# Side-chain substitutions in a minibinder against a clostridial eL8-family protein

This site posed the problem of covering a hydrophobic patch surrounded by lysines, arginines and polar groups, all of which are costly to take out of water. The target was a ribosomal protein eL8/eL30/eS12/Gadd45 domain-containing protein from Clostridia, and the binder was a 93-residue minibinder. All structures and binding outcomes here were computed, and none came from an assay.

Target sequence, possibly one domain of the protein: MRLTFLTLMGFAKKANKIVYGMSNCQNAVRKDKAKLVIITADAGKNRKKIIRECQSLNIPFLEYGNKDLFLRSIGNPACYWAVLSQGIAVELMREFEKEKVRDKPKWGD

Starting binder: SPLIELVGRHVLELEGEGITKDDIADRVIRILLRVLRFVYDNYDEDEPIRLIMTFDIKVNGKPVVDRTMVLDVNDENLEDNFLDQLRDLLASI

In silico complex, binder last:
Amino acid sequence: MRLTFLTLMGFAKKANKIVYGMSNCQNAVRKDKAKLVIITADAGKNRKKIIRECQSLNIPFLEYGNKDLFLRSIGNPACYWAVLSQGIAVELMREFEKEKVRDKPKWGD
Amino acid sequence: SPLIELVGRHVLELEGEGITKDDIADRVIRILLRVLRFVYDNYDEDEPIRLIMTFDIKVNGKPVVDRTMVLDVNDENLEDNFLDQLRDLLASI
Repeated sequence: MRLTFLTLMGFAKKANKIVYGMSNCQNAVRKDKAKLVIITADAGKNRKKIIRECQSLNIPFLEYGNKDLFLRSIGNPACYWAVLSQGIAVELMREFEKEKVRDKPKWGD
Repeated sequence: SPLIELVGRHVLELEGEGITKDDIADRVIRILLRVLRFVYDNYDEDEPIRLIMTFDIKVNGKPVVDRTMVLDVNDENLEDNFLDQLRDLLASI
């Protein structure tokens, strides 16, 4: 069995290397503790503010999942997540790209 | 296919003020991820792989962990098995 994006988020949670919620994530970004920001597809228009902050501070961000998915898999129904571990953040970004490539339609089969 | 056992000793020396159990957990997770990448790069998905991982961890020169984790890579419960063993490892500190 391969590790998934949500499995890595669970590992980050176990190490207490995540925060969630708009306020906590903005604080983590502004204090340069956030190594990756994750925003759900169902996040509201306030997402633009945290994205601008990430861009200005060169903090990577990505769109993944929805509030219900995070509730079921991680235990919190939040639209904004910040990963505080560089090592786990690198693996999350790597798994995000692999899941995108694997899920793309393939020509001929 | 016969069971393949991958045996490794992982020696970590953490230095600094305010090193917590959370910092130790992060390092153990990063080691697992590195080992799993090696497995995925070098073995087929259908090969039964068992990881026998000994963690030897010192914080500021003091031994704090000397424990072995056994994980079956092909087990559908790999994540839960790891998290359970990680909890036990951290509780031993």

In the starting model, binder helix 1 laid Ile29, Leu32 and Leu33 against target Phe11, while helix 2 met the same ring with Glu79, Phe82 and Leu83. Around this center, binder Asp26 hydrogen-bonded to target Ser85, binder Arg37 paired with target Glu91, and binder Tyr40 and Val73 reached the target's N-terminus.

## Around the target's N-terminus

For the binder in complex with the target, the loop substitution V73E was predicted to be affinity-neutral. Binder Val73 had formed a main-chain hydrogen bond with target Met1, and the glutamate also bonded to that residue's backbone. The pose shifted, with binder Asp22 leaving target Ala15 and Asn16 for a salt bridge to Lys17. Gains and losses apparently balanced, and the starting design was kept.

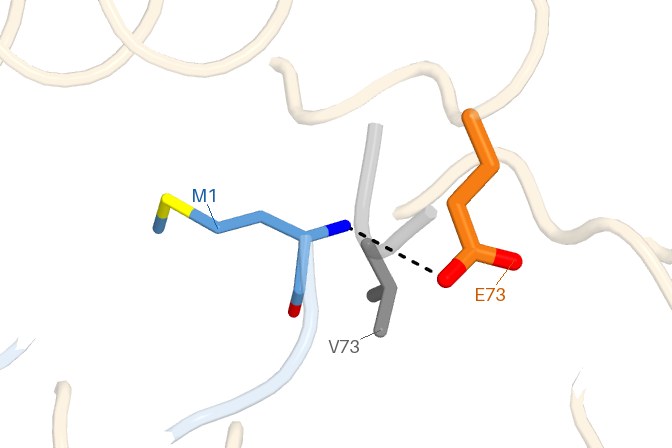
V73E near target Met1, with the old binder laid onto the new pose, the old side chain in gray, the new one in orange and the target in blue. Each close-up shows one of several predicted models, with close polar atoms joined by dashes; some don't hold up in repeat predictions, and the text doesn't count them.

With Y40S in helix 1, the target was expected to be held more tightly. Binder Tyr40 had hydrogen-bonded to the backbone of target Met1 and rested against Arg2, whereas serine made no lasting contact. In the shifted pose, binder Asp22 again traded target Ala15 and Asn16 for Lys17, binder Asp26 settled against target Ser85, and binder Leu33 reached target Ile88. Removing the bulky ring may have let the helix seat better, although some of the same rearrangements had brought V73E no benefit. Y40S was carried forward.

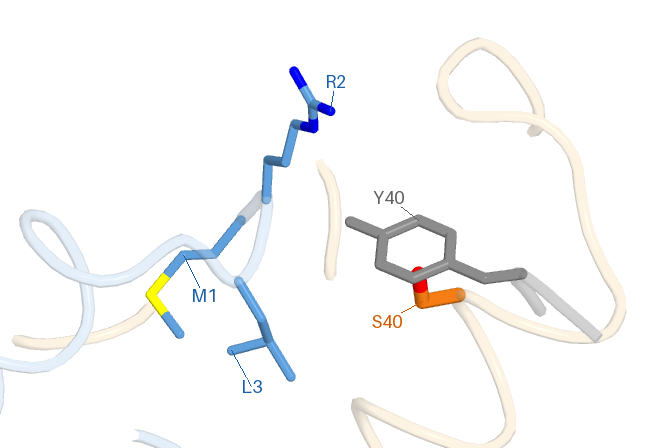
Y40S with target Met1, Arg2 and Leu3.

## The face of helix 2

The modelled interface after L83I was plausibly less stable than that of the best design so far. Binder Leu83 had touched target Phe11, Lys14 and Ala15, but isoleucine kept only the latter two. A salt bridge between binder Glu79 and target Lys14 also disappeared. Isoleucine has the same volume as leucine but branches nearer the backbone, so its shape probably suited the approach to the ring less well. Leucine stayed.

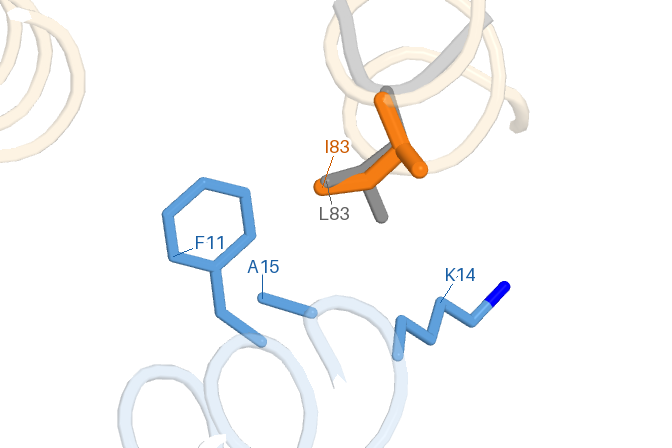
L83I with target Phe11, Lys14 and Ala15.

The D84E mutant, one position along the helix, was computed to be affinity-neutral. Neither acid made a persistent contact with the target, so an extra methylene at unchanged charge presumably had little to act on. The substitution was not kept.

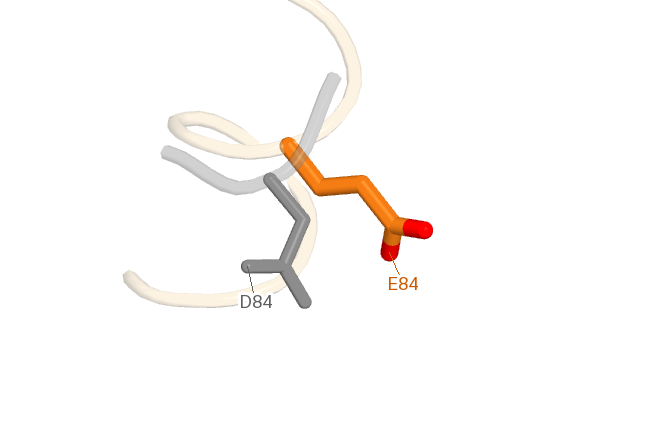
D84E, with no target residue near enough to be drawn.

With E79F adopted, the target was predicted to be held far more tightly. Binder Glu79 had lain against target Met1 and Phe11 while pairing with Lys14. Phenylalanine gave up that salt bridge and packed against Phe11, and the neighboring binder Asp80 came into contact with target Lys14. The main-chain bond from binder Val73 to target Met1 was lost. The likely explanation was that an aromatic ring suited this nonpolar surface much better than a carboxylate, which pays heavily for shedding water. Y40S/E79F became the best design so far.

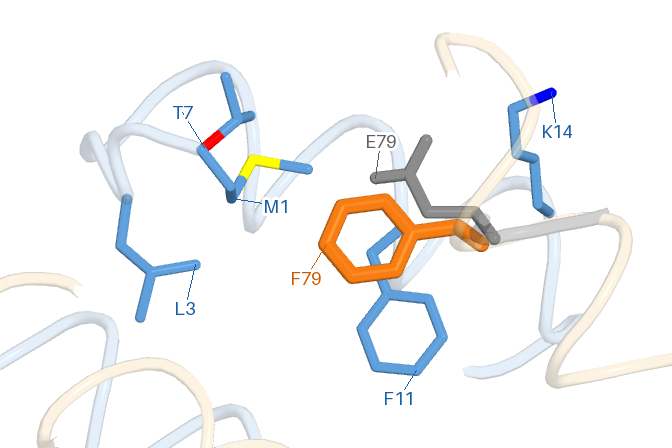
E79F with target Met1, Leu3, Thr7, Phe11 and Lys14.

## Helix 1 and the loop beyond it

After R37M, the modelled interface was plausibly far less stable. Binder Arg37 had formed salt bridges with target Glu91 and Glu95 and leaned on Leu3 and Arg94. Methionine touched Leu3 and Glu91 but could offer neither ion pair. The arginine had also been close to the positive charges of target Arg94 and Lys98, yet its attraction to the acids seemed to outweigh that repulsion. Arg37 was retained.

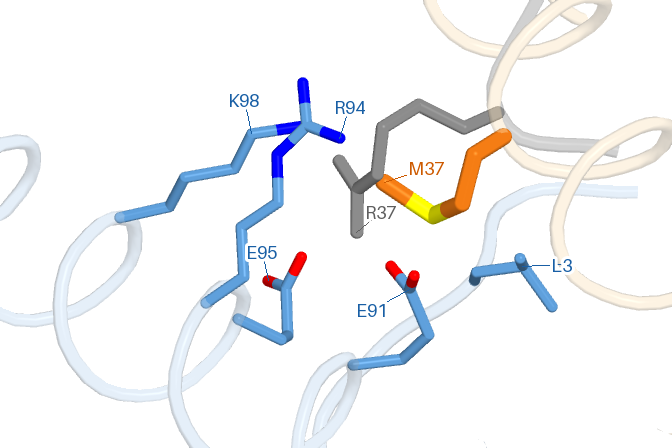
R37M with target Leu3, Glu91, Arg94, Glu95 and Lys98.

In the loop after helix 1, E45Q was an affinity-neutral change in the predictions. Binder Glu45 had rested against target Arg2, which glutamine only grazed. The two opposite charges had not formed a salt bridge, which may explain why neutralizing the acid cost so little. The design kept its glutamate.

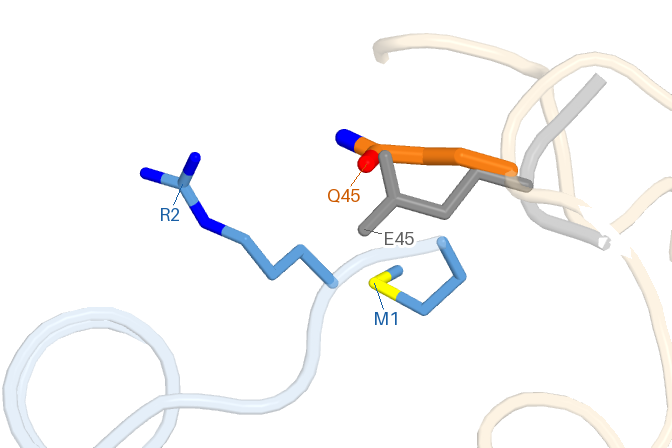
E45Q with target Met1 and Arg2.

Had D26S been adopted, the target would have been held far more weakly, according to the prediction. Binder Asp26, early in helix 1, had hydrogen-bonded to both target Ser85 and the backbone of Gln86. Serine made neither bond and merely brushed target Lys17. Further along the helix, binder Ile29 lost target Ile88, binder Leu33 lost target Leu8, and binder Arg37 lost its pairing with target Glu95. A carboxylate can accept several hydrogen bonds at once, and this one appeared to position the helix in a way the shorter hydroxyl side chain could not. Asp26 stayed.

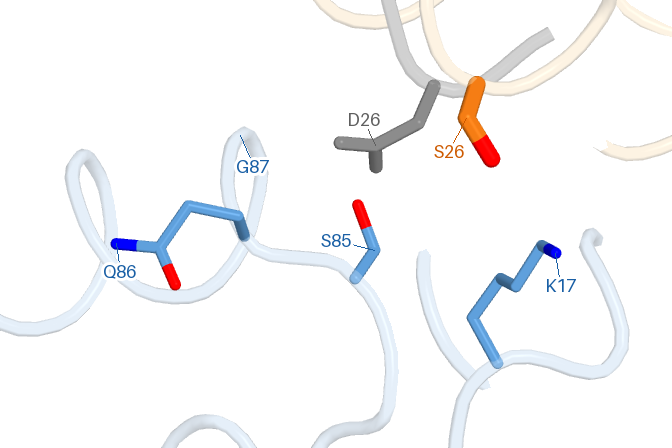
D26S with target Lys17, Ser85, Gln86 and Gly87.

The computed interface after R30G, one helical turn further on, was plausibly more stable. Binder Arg30 had lain against target Gly87, which the new glycine scarcely reached, and a salt bridge appeared between binder Asp41 and target Lys98. Glycine usually destabilizes a helix, and the local contacts did not explain the gain. Relief of crowding opposite Gly87 was one possibility. The substitution was carried forward, making Y40S/E79F/R30G the best design so far.

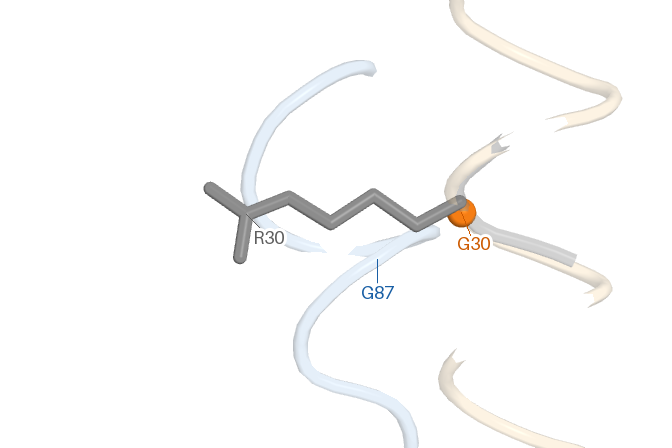
R30G with target Gly87.

D41T, near the end of helix 1, was predicted to be affinity-neutral for the complex. Binder Asp41 had paired with target Lys98, while threonine had no stable partner. Ion pairs at the rim of an interface often yield little because water already solvates both charges well. The result also suggested that this bridge was not the main source of the gain from R30G. Asp41 was left in place.

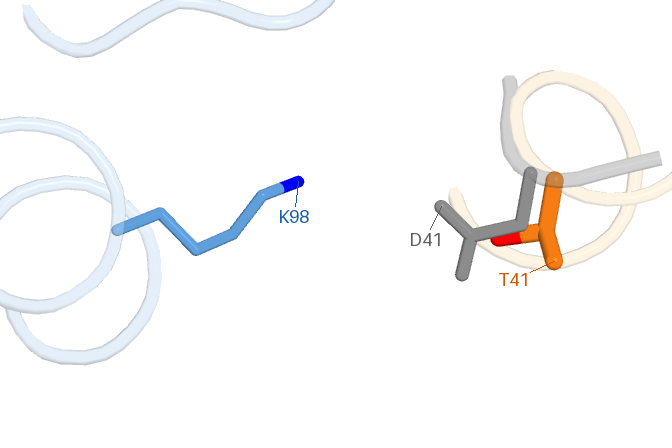
D41T with target Lys98.

## The start of helix 2 and the interface margins

With F79M, the binder was expected to hold the target more weakly. In the best design so far, binder Phe79 contacted target Met1, Thr7 and Phe11. Methionine kept Met1 and Phe11 but missed Thr7, and the bridge from binder Asp41 to target Lys98 was lost as well. Since both glutamate and methionine had fared worse than phenylalanine here, the position seemed to favor a broad, rigid ring in addition to nonpolar character. Phe79 was retained.

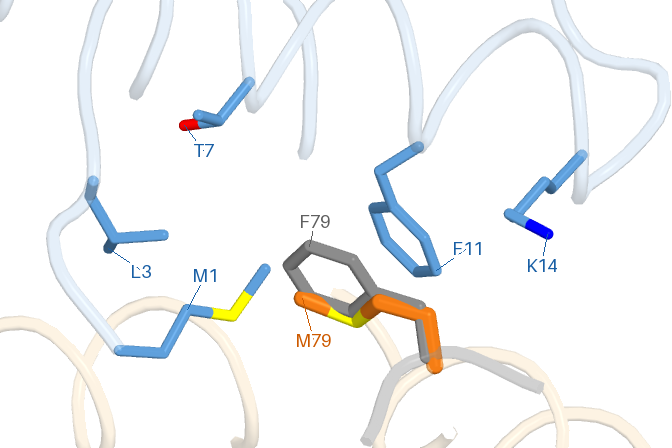
F79M with target Met1, Leu3, Thr7, Phe11 and Lys14.

The predicted interface after L78Q, also in helix 2, was plausibly less stable. Binder Leu78 had packed against target Met1, whereas glutamine made only a glancing contact. Binder Asn74 gained a hydrogen bond to the backbone of target Met1, but binder Asp26 lost its bond to the backbone of target Gln86. A polar amide was probably a poorer partner than leucine for the methionine, and the mutant was set aside.

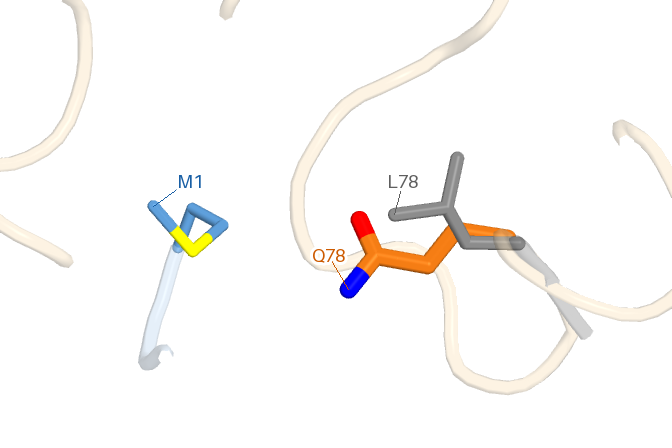
L78Q with target Met1.

For the complex, D80F was computed to be an affinity-reducing change. Binder Asp80 had both touched target Lys14 and formed a salt bridge with it. Phenylalanine preserved the packing without the charge pairing, and a new contact between binder Asp26 and target Gln86 did not make up the difference. Adjacent positions on helix 2 thus appeared to need different chemistry, with 79 facing a nonpolar patch and 80 facing a cation. Asp80 stayed.

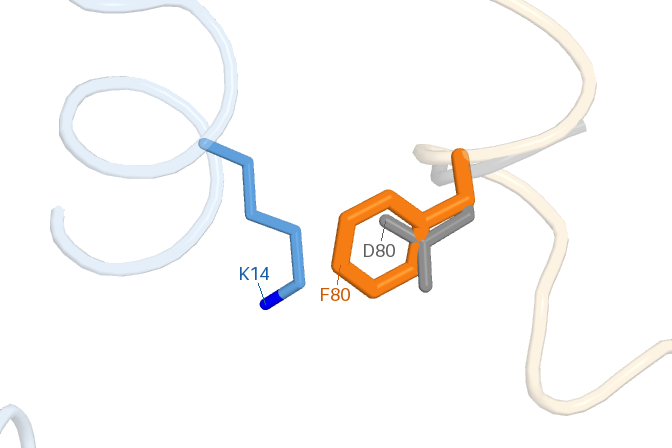
D80F with target Lys14.

With Y43F, in the loop following helix 1, the target was predicted to be held about equally tightly. Neither ring engaged the target consistently, so the tyrosine hydroxyl presumably had no part in the interface. The substitution was not taken up.

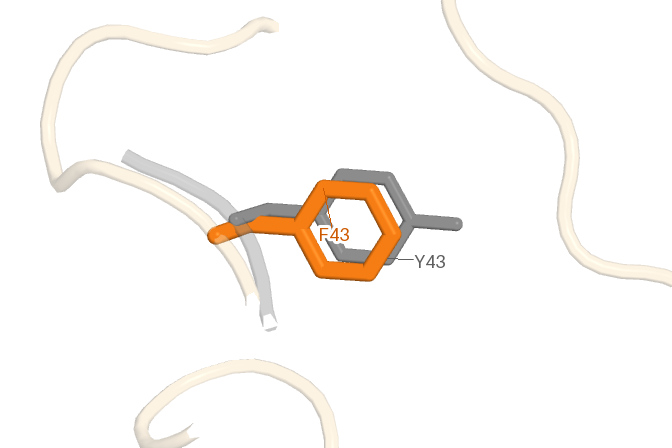
Y43F, with no target residue close enough to be shown.

After R34V in helix 1, the modelled interface was plausibly as stable as before. Arginine and valine alike only skimmed target Glu91. The bridge from binder Asp41 to target Lys98 disappeared, again without evident cost. Unlike binder Arg37, which paired directly with target Glu91, Arg34 seemed to contribute little despite its nearness to the same acid. The best design so far was unchanged.

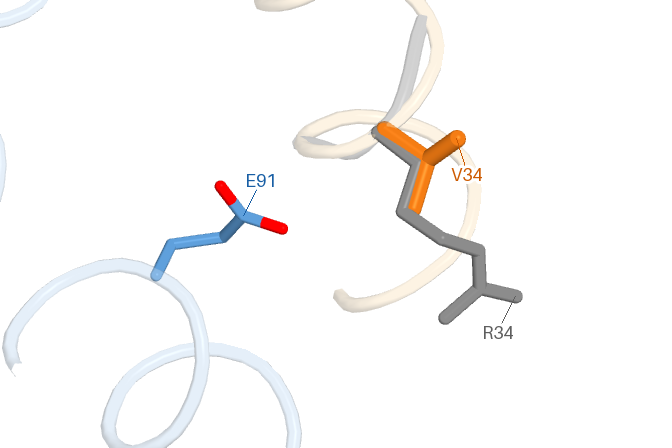
R34V with target Glu91.

Back on helix 2, the L78E mutant was predicted to be strongly affinity-reducing. Binder Leu78 had rested on target Met1, but glutamate held no lasting contact with the target. The bridge from binder Asp41 to target Lys98 also went, though its loss had been tolerated in other mutants. Leucine, glutamine and glutamate ranked in order of diminishing contact with Met1, suggesting that polarity was unfavorable here and a negative charge more so. Leu78 was kept.

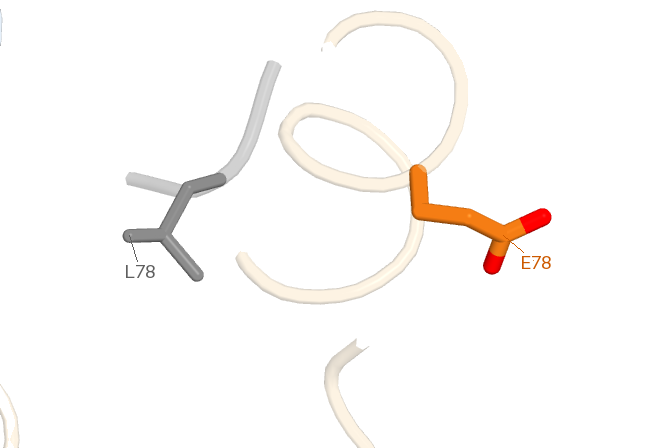
L78E, with the old binder laid onto the new pose and no target residue near enough to be drawn.

## The assembled interface

The best design overall carried R30G/Y40S/E79F. Its predicted binding was far better than that of the starting design, and its interface was modelled with confidence.

Its sequence: SPLIELVGRHVLELEGEGITKDDIADRVIGILLRVLRFVSDNYDEDEPIRLIMTFDIKVNGKPVVDRTMVLDVNDENLFDNFLDQLRDLLASI

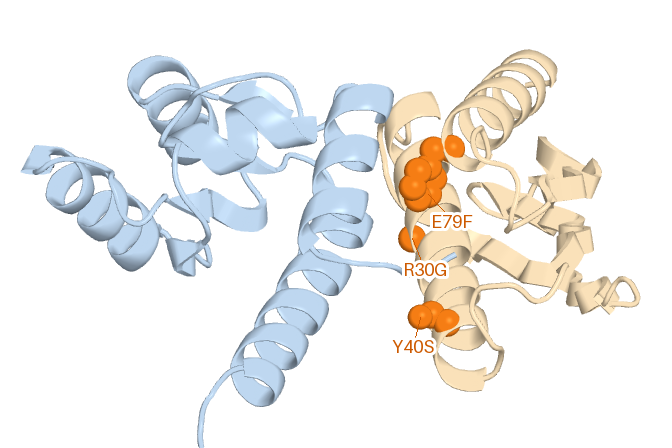
The whole final complex, with the target in pale blue, the binder in pale orange and the substitutions R30G/Y40S/E79F as orange spheres.

The predictions favored a binder that covered target Phe11 with nonpolar side chains, supplied here by Ile29, Leu33, Phe79, Phe82 and Leu83. Of those positions, the two that were varied were sensitive to shape: an aromatic ring was preferred at 79, and leucine over isoleucine at 83. Binder position 78 needed a hydrophobic side chain to meet target Met1. Around this core, the models favored binder Asp26 hydrogen-bonding to target Ser85 and the Gln86 backbone, binder Arg37 pairing with target Glu91, and binder Asp80 pairing with target Lys14.

Small residues were preferred to the original bulky ones at binder positions 30 and 40, while the substitutions tried at 34, 41, 43, 45, 73 and 84 made little difference. The predictions argued against placing an acid at 78 or 79, cutting Asp26 back to serine, or exchanging the paired charges at 37 and 80 for hydrophobic side chains.